The target is a GNAT family N-acetyltransferase from the Terrabacteria group, and the binder is an antibody Fv with a heavy chain (H:) and a light chain (L:), each numbered sequentially from its first residue.

Target sequence: MLENIIPDRCFMLLTDDSGTVLACGLGVLEGEYLGLFNIVTQEKFRNQGYGAKLIKNLLHWGKENGAKNSYL

Starting binder: VH: QVQLEQSGAEVKKPGSSVKVSCKASGPTLTSNSVSWVRQAPGQGLEWMGRINLRSGITNYAQKFQGRVTFTADKSTATSYMELRSLKSEDTAVYYCARISNGYYGVALSVWGLGTTVTVSS VL: DIVMTQSPLSLPVIPGEPASISCRSSQSKKKLKFFFGLDWYLQKPGQSPQLLIYLISNRASGVPDRFSGSGSGTDFTLTISRVEAEDVGVYYCLQSEDFPPLTFGGGTKLEIK

Predicted structure:
Amino acid sequence: MLENIIPDRCFMLLTDDSGTVLACGLGVLEGEYLGLFNIVTQEKFRNQGYGAKLIKNLLHWGKENGAKNSYL
Amino acid sequence: QVQLEQSGAEVKKPGSSVKVSCKASGPTLTSNSVSWVRQAPGQGLEWMGRINLRSGITNYAQKFQGRVTFTADKSTATSYMELRSLKSEDTAVYYCARISNGYYGVALSVWGLGTTVTVSS
Amino acid sequence: DIVMTQSPLSLPVIPGEPASISCRSSQSKKKLKFFFGLDWYLQKPGQSPQLLIYLISNRASGVPDRFSGSGSGTDFTLTISRVEAEDVGVYYCLQSEDFPPLTFGGGTKLEIK
């Protein structure tokens, strides 16, 4: 039964109000550990804090699903 | 093939409660999140909320806050939805839905067959 | 409190012709938005809903390539390039911005003319 349970996963997009994708990333929750993967900011939007904002929101998603630790 | 087994149809009187179960069956891999969605006769789909089977963390749609409770049994990967103080407008098919391997976050790729709940005097 | 508005409510089509279904979210006041999904579902008569499209434009496993999704911002479209008789049913969009909650559109009934 539990053999058929996979980690929770979240693919998250950060966009502006016109729908332009500024950053994206993947969270994978295995047990109480949240892994963050493929955090990408489009090159023309880099160095404006969008990656950090995305990471902060992935951490929030992880907490809402039971994460107690995180890693990159 | 049935991927999520739901409990059978129920006929209830106004003011009572109903508890519907949802259990993963068969080989499909699914994550810990279980969403509950209902559909009144002739109407659209309505998201009621979700529960994470591992953590027990719940989120309820505002319309159902205070009337619905989701619970889980981690050992059997079974989710339960209890709706209290039933009214005739709660007559609906109640679905559980889950997220299978290859999908993310909120993509409900696996659905139960639904449980018909009829509320009448 | 995002509201998803679908149009049209009813879409009669001739088999072999294209169909297009629109989903529009209410405008968010936020300048930056976090999306967890914009999905499309089909509920065929007498059946449970089934996932067709996830993350705006990705077809779910087993979904024919005549189905495609597109859109950005508040406007999203499901396109069927050549409608077949088996495509009849009610189509729903589903979106989360800053999940939870999830919000379904009101549905679009596709029927054969």
């Amino acid at each position: 039964m539990l053999e058929n349970i996979i980690p929770d996963r979240c693919f998250m997009l950060l966009t502006d109000d016109s729908g332009t994708v500024l950053a994206c990333g993947l969270g994978v929750l295995e047990g109480e550990y949240l892994g963050l993967f493929n955090i990408v900011t489009q090159e023309k939007f880099r160095n404006q804090g969008y990656g950090a904002k995305l990471i902060k929101n992935l951490l929030h998603w992880g907490k809402e699903n039971g994460a107690k630790n995180s890693y990159l | 093939q049935v991927q999520l087994e739901q409990s059978g149809a129920e006929v209830k009187k106004p003011g009572s409660s109903v508890k519907v179960s949802c259990k993963a069956s068969g080989p499909t891999l699914t994550s810990n999140s279980v969403s509950w969605v209902r559909q009144a006769p002739g109407q659209g789909l309505e998201w009621m909320g979700r529960i994470n089977l591992r953590s027990g963390i719940t989120n309820y749609a505002q319309k159902f806050q205070g009337r619905v409770t989701f619970t889980a049994d981690k050992s059997t990967a079974t989710s339960y939805m209890e709706l209290r103080s039933l009214k005739s407008e709660d007559t609906a098919v109640y679905y559980c839905a889950r997220i299978s391997n290859g999908y993310y976050g909120v993509a409900l790729s696996v659905w139960g067959l639904g449980t018909t709940v009829t509320v009448s005097s | 409190d995002i509201v998803m508005t679908q149009s049209p409510l009813s879409l009669p089509v001739i088999p072999g012709e294209p169909a297009s279904i629109s989903c529009r979210s209410s405008q968010s006041k936020k300048k930056l938005k976090f999306f967890f999904g914009l999905d499309w579902y089909l509920q065929k008569p007498g059946q449970s809903p089934q996932l067709l499209i996830y993350l705006i434009s990705n077809r779910a496993s087993g979904v024919p390539d005549r189905f495609s999704g597109s859109g950005s911002g508040t406007d999203f479209t499901l396109t069927i390039s050549r409608v077949e008789a088996e495509d009849v049913g009610v189509y729903y969009c589903l979106q989360s911005e800053d999940f939870p909650p999830l919000t379904f559109g009101g549905g679009t009934k596709l029927e054969i003319k």

All structures and outcomes here are computed: each effect is a structure prediction model's judgment of the interface, and no experiment has confirmed any of them.

## Mutant 1: L:F36M

The outcome of L:F36M for engagement of the target was a predicted improvement. Position 36 lies in CDR-L1, where F36 packed against the target's C10, M12 and W61. M36 packed against the same three residues, so the list of contacts does not explain the gain. One possibility is that methionine's flexible, unbranched side chain settled into this nonpolar site more easily than a rigid ring. The substitution was kept, and the working design now carried M36.

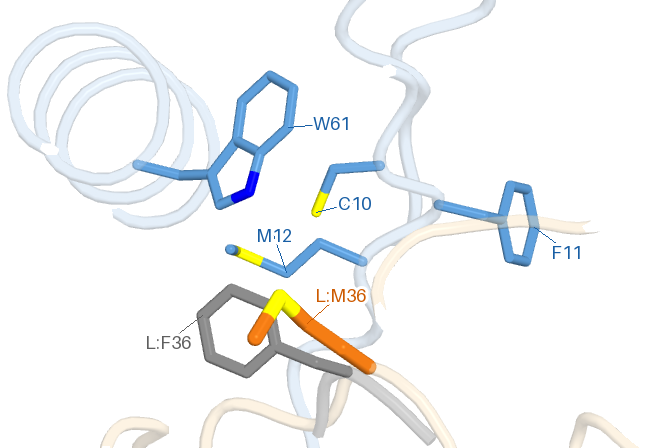
L:F36M, with the old side chain in gray, the new one in orange and the target's C10, F11, M12 and W61 in blue. Here and below, any dashes link polar atoms that lie close in one sampled model; the text goes by what most predictions agree on, which may be fewer bonds.

## Mutant 2: H:R50T

One change was made to the binder: H:R50T. The predicted outcome for binding was essentially no change. In CDR-H2, the side chain of R50 hydrogen-bonded to the backbone of the target's E64, and R50 also hydrogen-bonded to N65. The shorter T50 kept no lasting contact with the target. Elsewhere, H:N101 gained a hydrogen bond to the target's R9, which may have offset the loss. The working design kept R50.

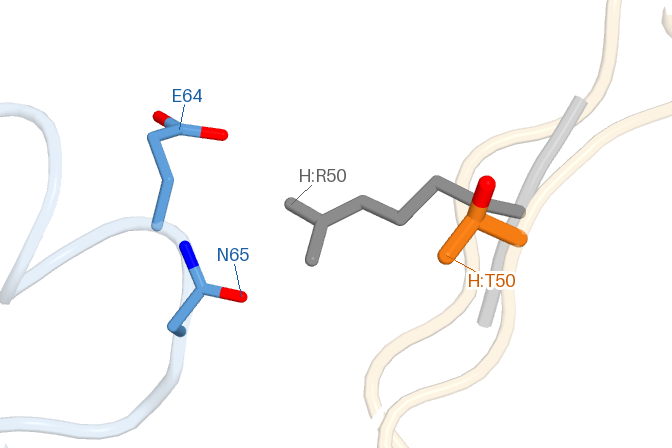
H:R50T beside the target's E64 and N65.

## Mutant 3: H:L29H + H:N52P + H:S100T

With H:L29H + H:N52P + H:S100T in place, the target was predicted to be engaged worse than by the working design. In CDR-H1, L29 had packed on the target's N4 and I6, while H29 packed on N4 alone. In CDR-H2, N52 had hydrogen-bonded to D8 and N65, while P52 only packed on N65. In CDR-H3, residue 100 brushed I6 both before and after.

Nearby, H:S55 gained a hydrogen bond to the backbone of E64, but H:R50 lost its own bond there and H:S31 lost its packing on D8. Proline's side chain cannot hydrogen-bond, which probably contributed, though the three effects cannot be separated. None of the substitutions was kept.

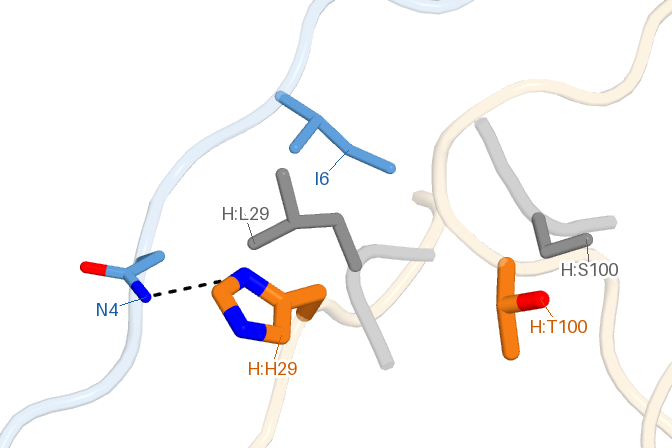
H:L29H and H:S100T near the target's N4 and I6.

## Mutant 4: L:F34Y + L:F35H + L:L38F

Relative to the working design, L:F34Y + L:F35H + L:L38F was predicted to strengthen the association with the target. All three positions are in CDR-L1. F34 had packed on the target's M12, L14, K53 and N57; Y34 gave up K53 but added a hydrogen bond to N57. At position 35, the backbone-to-backbone hydrogen bond with L13 survived, and H35 added packing on L13 and T15 plus a hydrogen bond to T15. Residue 38 had no steady contact with the target in either form.

The likely benefit was polar groups meeting polar partners without giving up the aromatic character of the loop. Credit belongs to the group, since the substitutions arrived together. All three joined M36 in the working design.

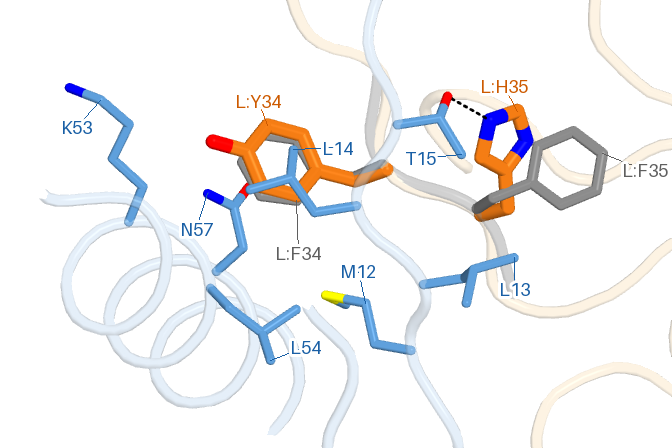
L:F34Y and L:F35H with the target's M12, L13, L14, T15, K53, L54 and N57.

## Mutant 5: L:Y34F + L:H35F + L:M36F

Against the working design, L:Y34F + L:H35F + L:M36F was predicted to leave a far poorer binder. These substitutions restored the starting residues at three neighboring positions while F38 stayed. F34 packed broadly, on the target's M12, L14, K53, L54 and N57, but lost the hydrogen bond to N57. F35 kept its backbone bond to L13 and its packing on T15, but lost its packing on L13 and the hydrogen bond to T15. F36 touched the same residues as M36.

Farther away, the backbone of H:G26 lost its hydrogen bond to N4, and L:K33 no longer packed on D17. Phenylalanine's side chain has no hydrogen-bonding group, so the lost polar contacts plausibly mattered. The trio was dropped.

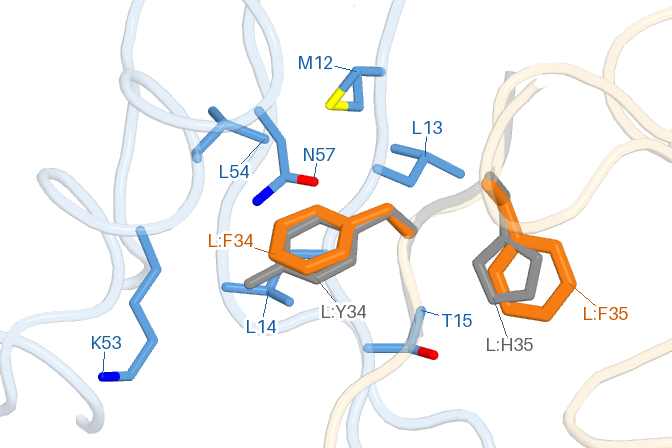
L:Y34F and L:H35F with the target's M12, L13, L14, T15, K53, L54 and N57.

## Mutant 6: L:Y34H

The outcome of L:Y34H for engagement of the target was a predicted loss. This substitution tested position 34 alone. H34 still packed on the target's M12, L14 and N57, added L54, and even kept a hydrogen bond to N57. Its neighbors fared less well: L:L32 lost its packing on L14, and L:H35 lost its packing on L13. Histidine's smaller ring may have filled the space less completely than tyrosine's. Y34 stayed.

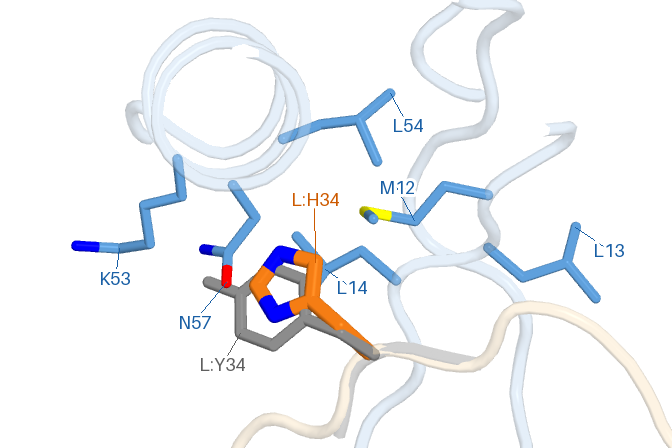
L:Y34H with the target's M12, L13, L14, K53, L54 and N57.

## Mutant 7: H:S100T + L:Y34L + L:L55P

Three changes were made to the binder: H:S100T + L:Y34L + L:L55P. The predicted outcome for binding was a steep decline. L34 still packed on the target's M12, L14 and N57, but the hydrogen bond to N57 was gone. In CDR-L2, L55 had packed on F11, and P55 made no steady contact. T100, like S100, only grazed I6.

Packing also disappeared between H:Y104 and L26, L:L32 and L14, and L:H35 and L13. Leucine has neither tyrosine's ring nor its hydroxyl, which may be part of the reason, but the share due to L55P is unknown. The working design was unchanged.

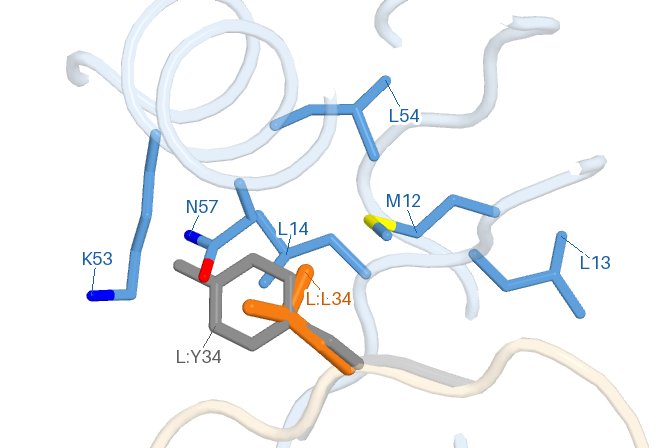
L:Y34L with the target's M12, L13, L14, K53, L54 and N57.

## Mutant 8: H:N32G + H:I57L + L:Y34D

With H:N32G + H:I57L + L:Y34D in place, the target was predicted to be engaged far worse than by the working design. Before the change, N32 in CDR-H1 packed on the target's D8 and hydrogen-bonded to it, including through its backbone. I57 in CDR-H2 packed on E64, and Y34 held M12, L14 and N57. The model could not place the mutant reliably, so its new contacts cannot be read. A short, charged aspartate is a poor match for nonpolar M12 and L14, which may have contributed. All three substitutions were discarded.

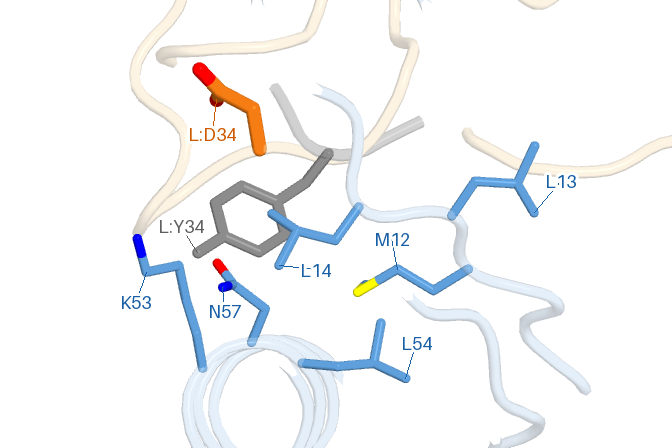
L:Y34D with the target's M12, L13, L14, K53, L54 and N57.

## Mutant 9: H:S31E + H:N101Q + L:Y34R

Relative to the working design, H:S31E + H:N101Q + L:Y34R was predicted to weaken the association with the target greatly. S31 in CDR-H1 had hydrogen-bonded to the target's D8 and packed on it, N101 in CDR-H3 had packed on I6, and Y34 had filled its usual site. Again no trustworthy placement emerged, leaving no new contacts to interpret. Glutamate at position 31 would set a negative charge near the negative D8, a plausible source of repulsion. The earlier residues remained.

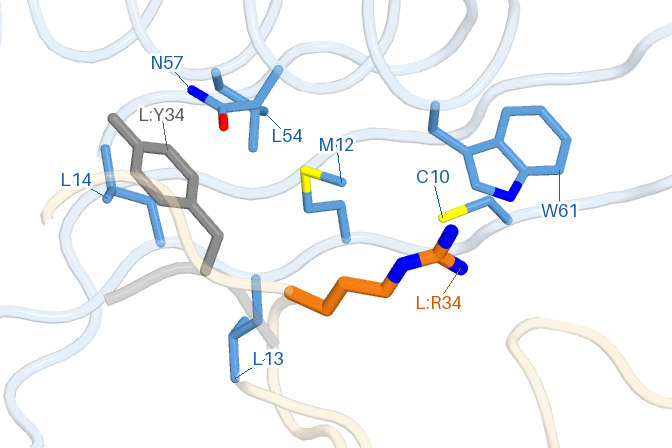
L:Y34R, laid onto the earlier design's pose, with the target's C10, M12, L13, L14, L54, N57 and W61.

## Mutant 10: H:S31G + H:S55P + L:Y34F

Against the working design, H:S31G + H:S55P + L:Y34F was predicted to leave a poorer binder. G31 lost the hydrogen bond to the target's D8 and only skimmed I5, I6 and D8. P55, in CDR-H2, packed on G66, where S55 had made only slight contact with N65 and G66. F34 gained packing on K53 and L54 but lost the hydrogen bond to N57.

H:N52 gained packing on N65, while H:N32 lost packing on D8 and the backbone of H:G26 lost its bond to N4. Removing two polar side-chain groups, at 31 and 34, probably outweighed the added packing. Nothing was carried forward.

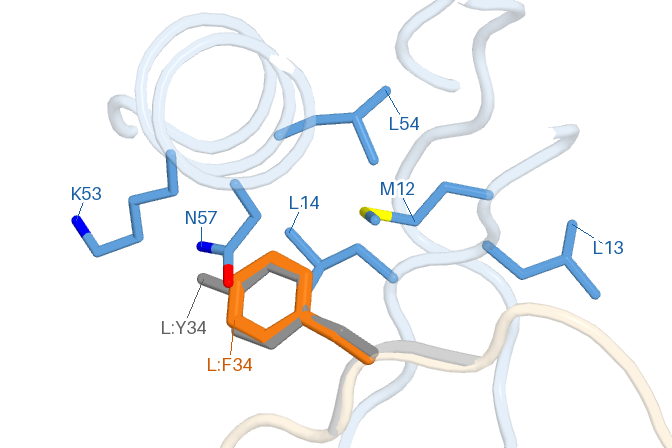
L:Y34F with the target's M12, L13, L14, K53, L54 and N57.

## Mutant 11: H:S31G + H:R50L + H:R98F

The outcome of H:S31G + H:R50L + H:R98F for engagement of the target was a large predicted loss. G31 and L50 held no steady contacts, so the hydrogen bonds to the target's D8, E64 and N65 from these positions vanished. R98, in CDR-H3, had only touched I5 lightly, and F98 did not hold even that.

The rest of CDR-H1 loosened too: G26 and T30 lost backbone hydrogen bonds to N4, and L29 lost its packing on I6. L:F38 gained packing on L13. Because R50T alone had cost nothing, losing R50's bonds is unlikely to be the whole explanation. The working design stood.

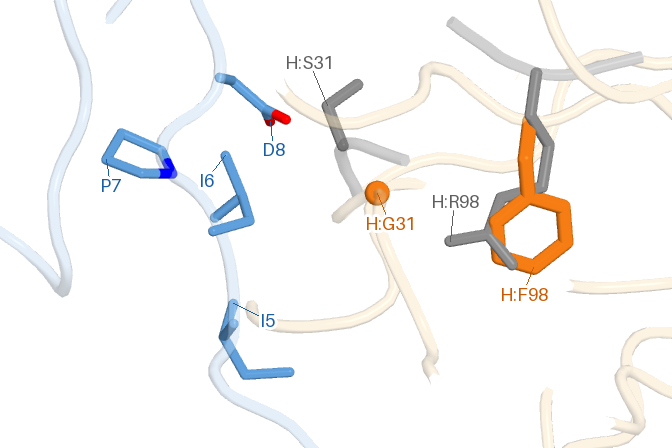
H:S31G and H:R98F near the target's I5, I6, P7 and D8.

## Mutant 12: H:P27N

One change was made to the binder: H:P27N. The predicted outcome for binding was about even. Position 27, in CDR-H1, made only glancing contact with the target's N4, as proline and as asparagine alike. With so little contact at stake, the side chain here probably matters little. P27 was retained.

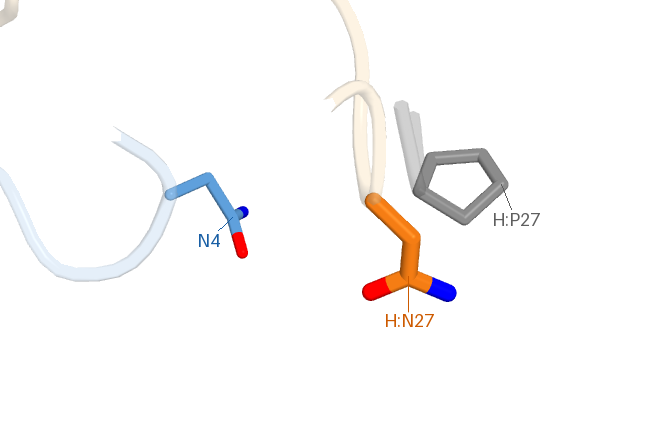
H:P27N beside the target's N4.

## Mutant 13: H:L29F + H:N101H + L:M36F

With H:L29F + H:N101H + L:M36F in place, the target was predicted to be engaged worse than by the working design. F29 packed on the target's N4 and I6, just as L29 had. H101 lost its firm packing on I6 and made only light contact with I6 and R9. F36 kept C10, M12 and W61, and L:F99 gained packing on W61. The weakened hold on I6 may have contributed, but the contacts do not settle which substitution did the harm. All three were set aside.

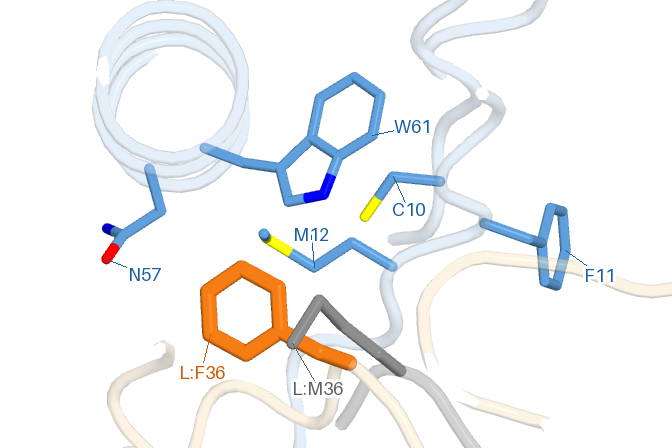
L:M36F with the target's C10, F11, M12, N57 and W61.

## Mutant 14: H:L29I

Relative to the working design, H:L29I was predicted not to alter the association with the target appreciably. I29 kept its packing on the target's N4 but lost I6. Isoleucine is as hydrophobic as leucine and similar in size, which may be why the change was tolerated. L29 stayed.

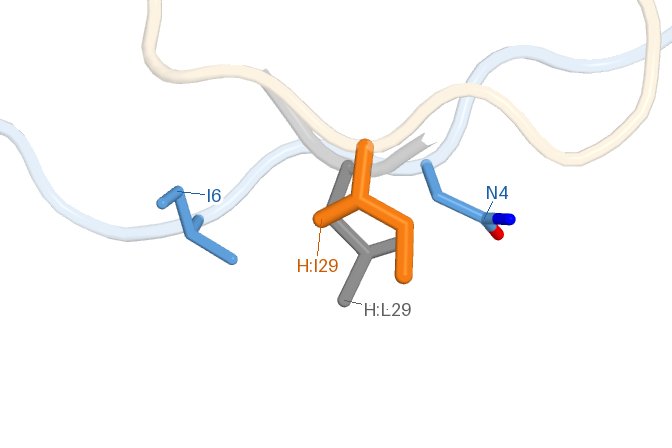
H:L29I with the target's N4 and I6.

## Mutant 15: L:H35Y

Against the working design, L:H35Y was predicted to leave the binder about as good as before. Y35 kept the backbone hydrogen bond with the target's L13 and the packing on T15, but lost the packing on L13 and the side-chain hydrogen bond to T15. The surviving backbone bond may be the more important anchor. H35 was retained.

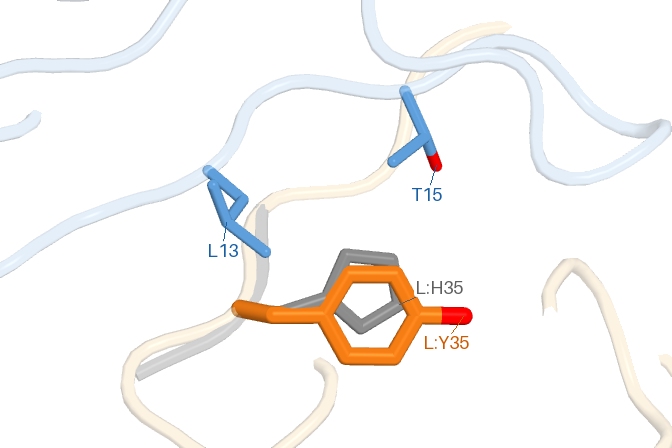
L:H35Y with the target's L13 and T15.

## The resulting binder

The best design carried four substitutions, all in CDR-L1: L:F34Y + L:F35H + L:F36M + L:L38F. It was predicted to be far better than the starting binder.

Final binder: VH: QVQLEQSGAEVKKPGSSVKVSCKASGPTLTSNSVSWVRQAPGQGLEWMGRINLRSGITNYAQKFQGRVTFTADKSTATSYMELRSLKSEDTAVYYCARISNGYYGVALSVWGLGTTVTVSS VL: DIVMTQSPLSLPVIPGEPASISCRSSQSKKKLKYHMGFDWYLQKPGQSPQLLIYLISNRASGVPDRFSGSGSGTDFTLTISRVEAEDVGVYYCLQSEDFPPLTFGGGTKLEIK

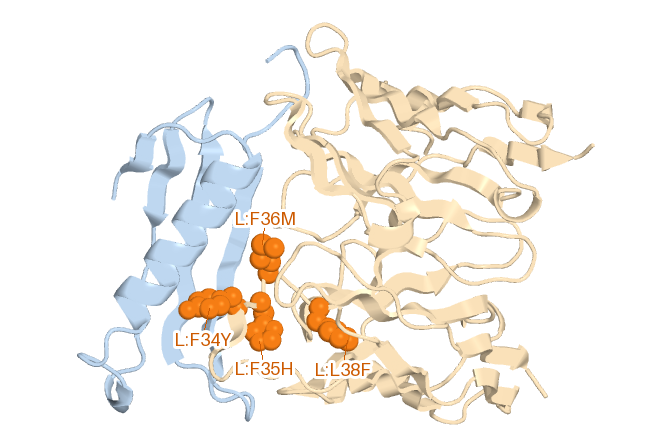
The whole final complex, with the target in pale blue, the binder in pale orange and the side chains that differ from the start as orange spheres.

## What this target wants from a binder

The predictions favor a CDR-L1 loop that lies along the target's strand residues C10 to T15 and reaches the helix residues N57 and W61. Position L:34 favors tyrosine, which combines an aromatic ring with a hydrogen bond to N57. Histidine lost when tested alone; phenylalanine, leucine, aspartate and arginine appeared only in losing groups. L:36 favors methionine over phenylalanine against C10, M12 and W61. L:35 accepts histidine or tyrosine, with its backbone bonded to L13.

On the heavy chain, H:29 wants a hydrophobic side chain, either leucine or isoleucine. H:S31, H:N32 and H:N52 supply polar contacts to D8 and are best left alone, although their replacements were tried only in losing groups. H:P27 and H:R50 appear more forgiving, since P27N and R50T each made little difference.

The predictions advise against adding negative charge near D8, charged side chains at L:34, and proline at H:52 or L:55. Those warnings remain tentative, because each rests on substitutions made together.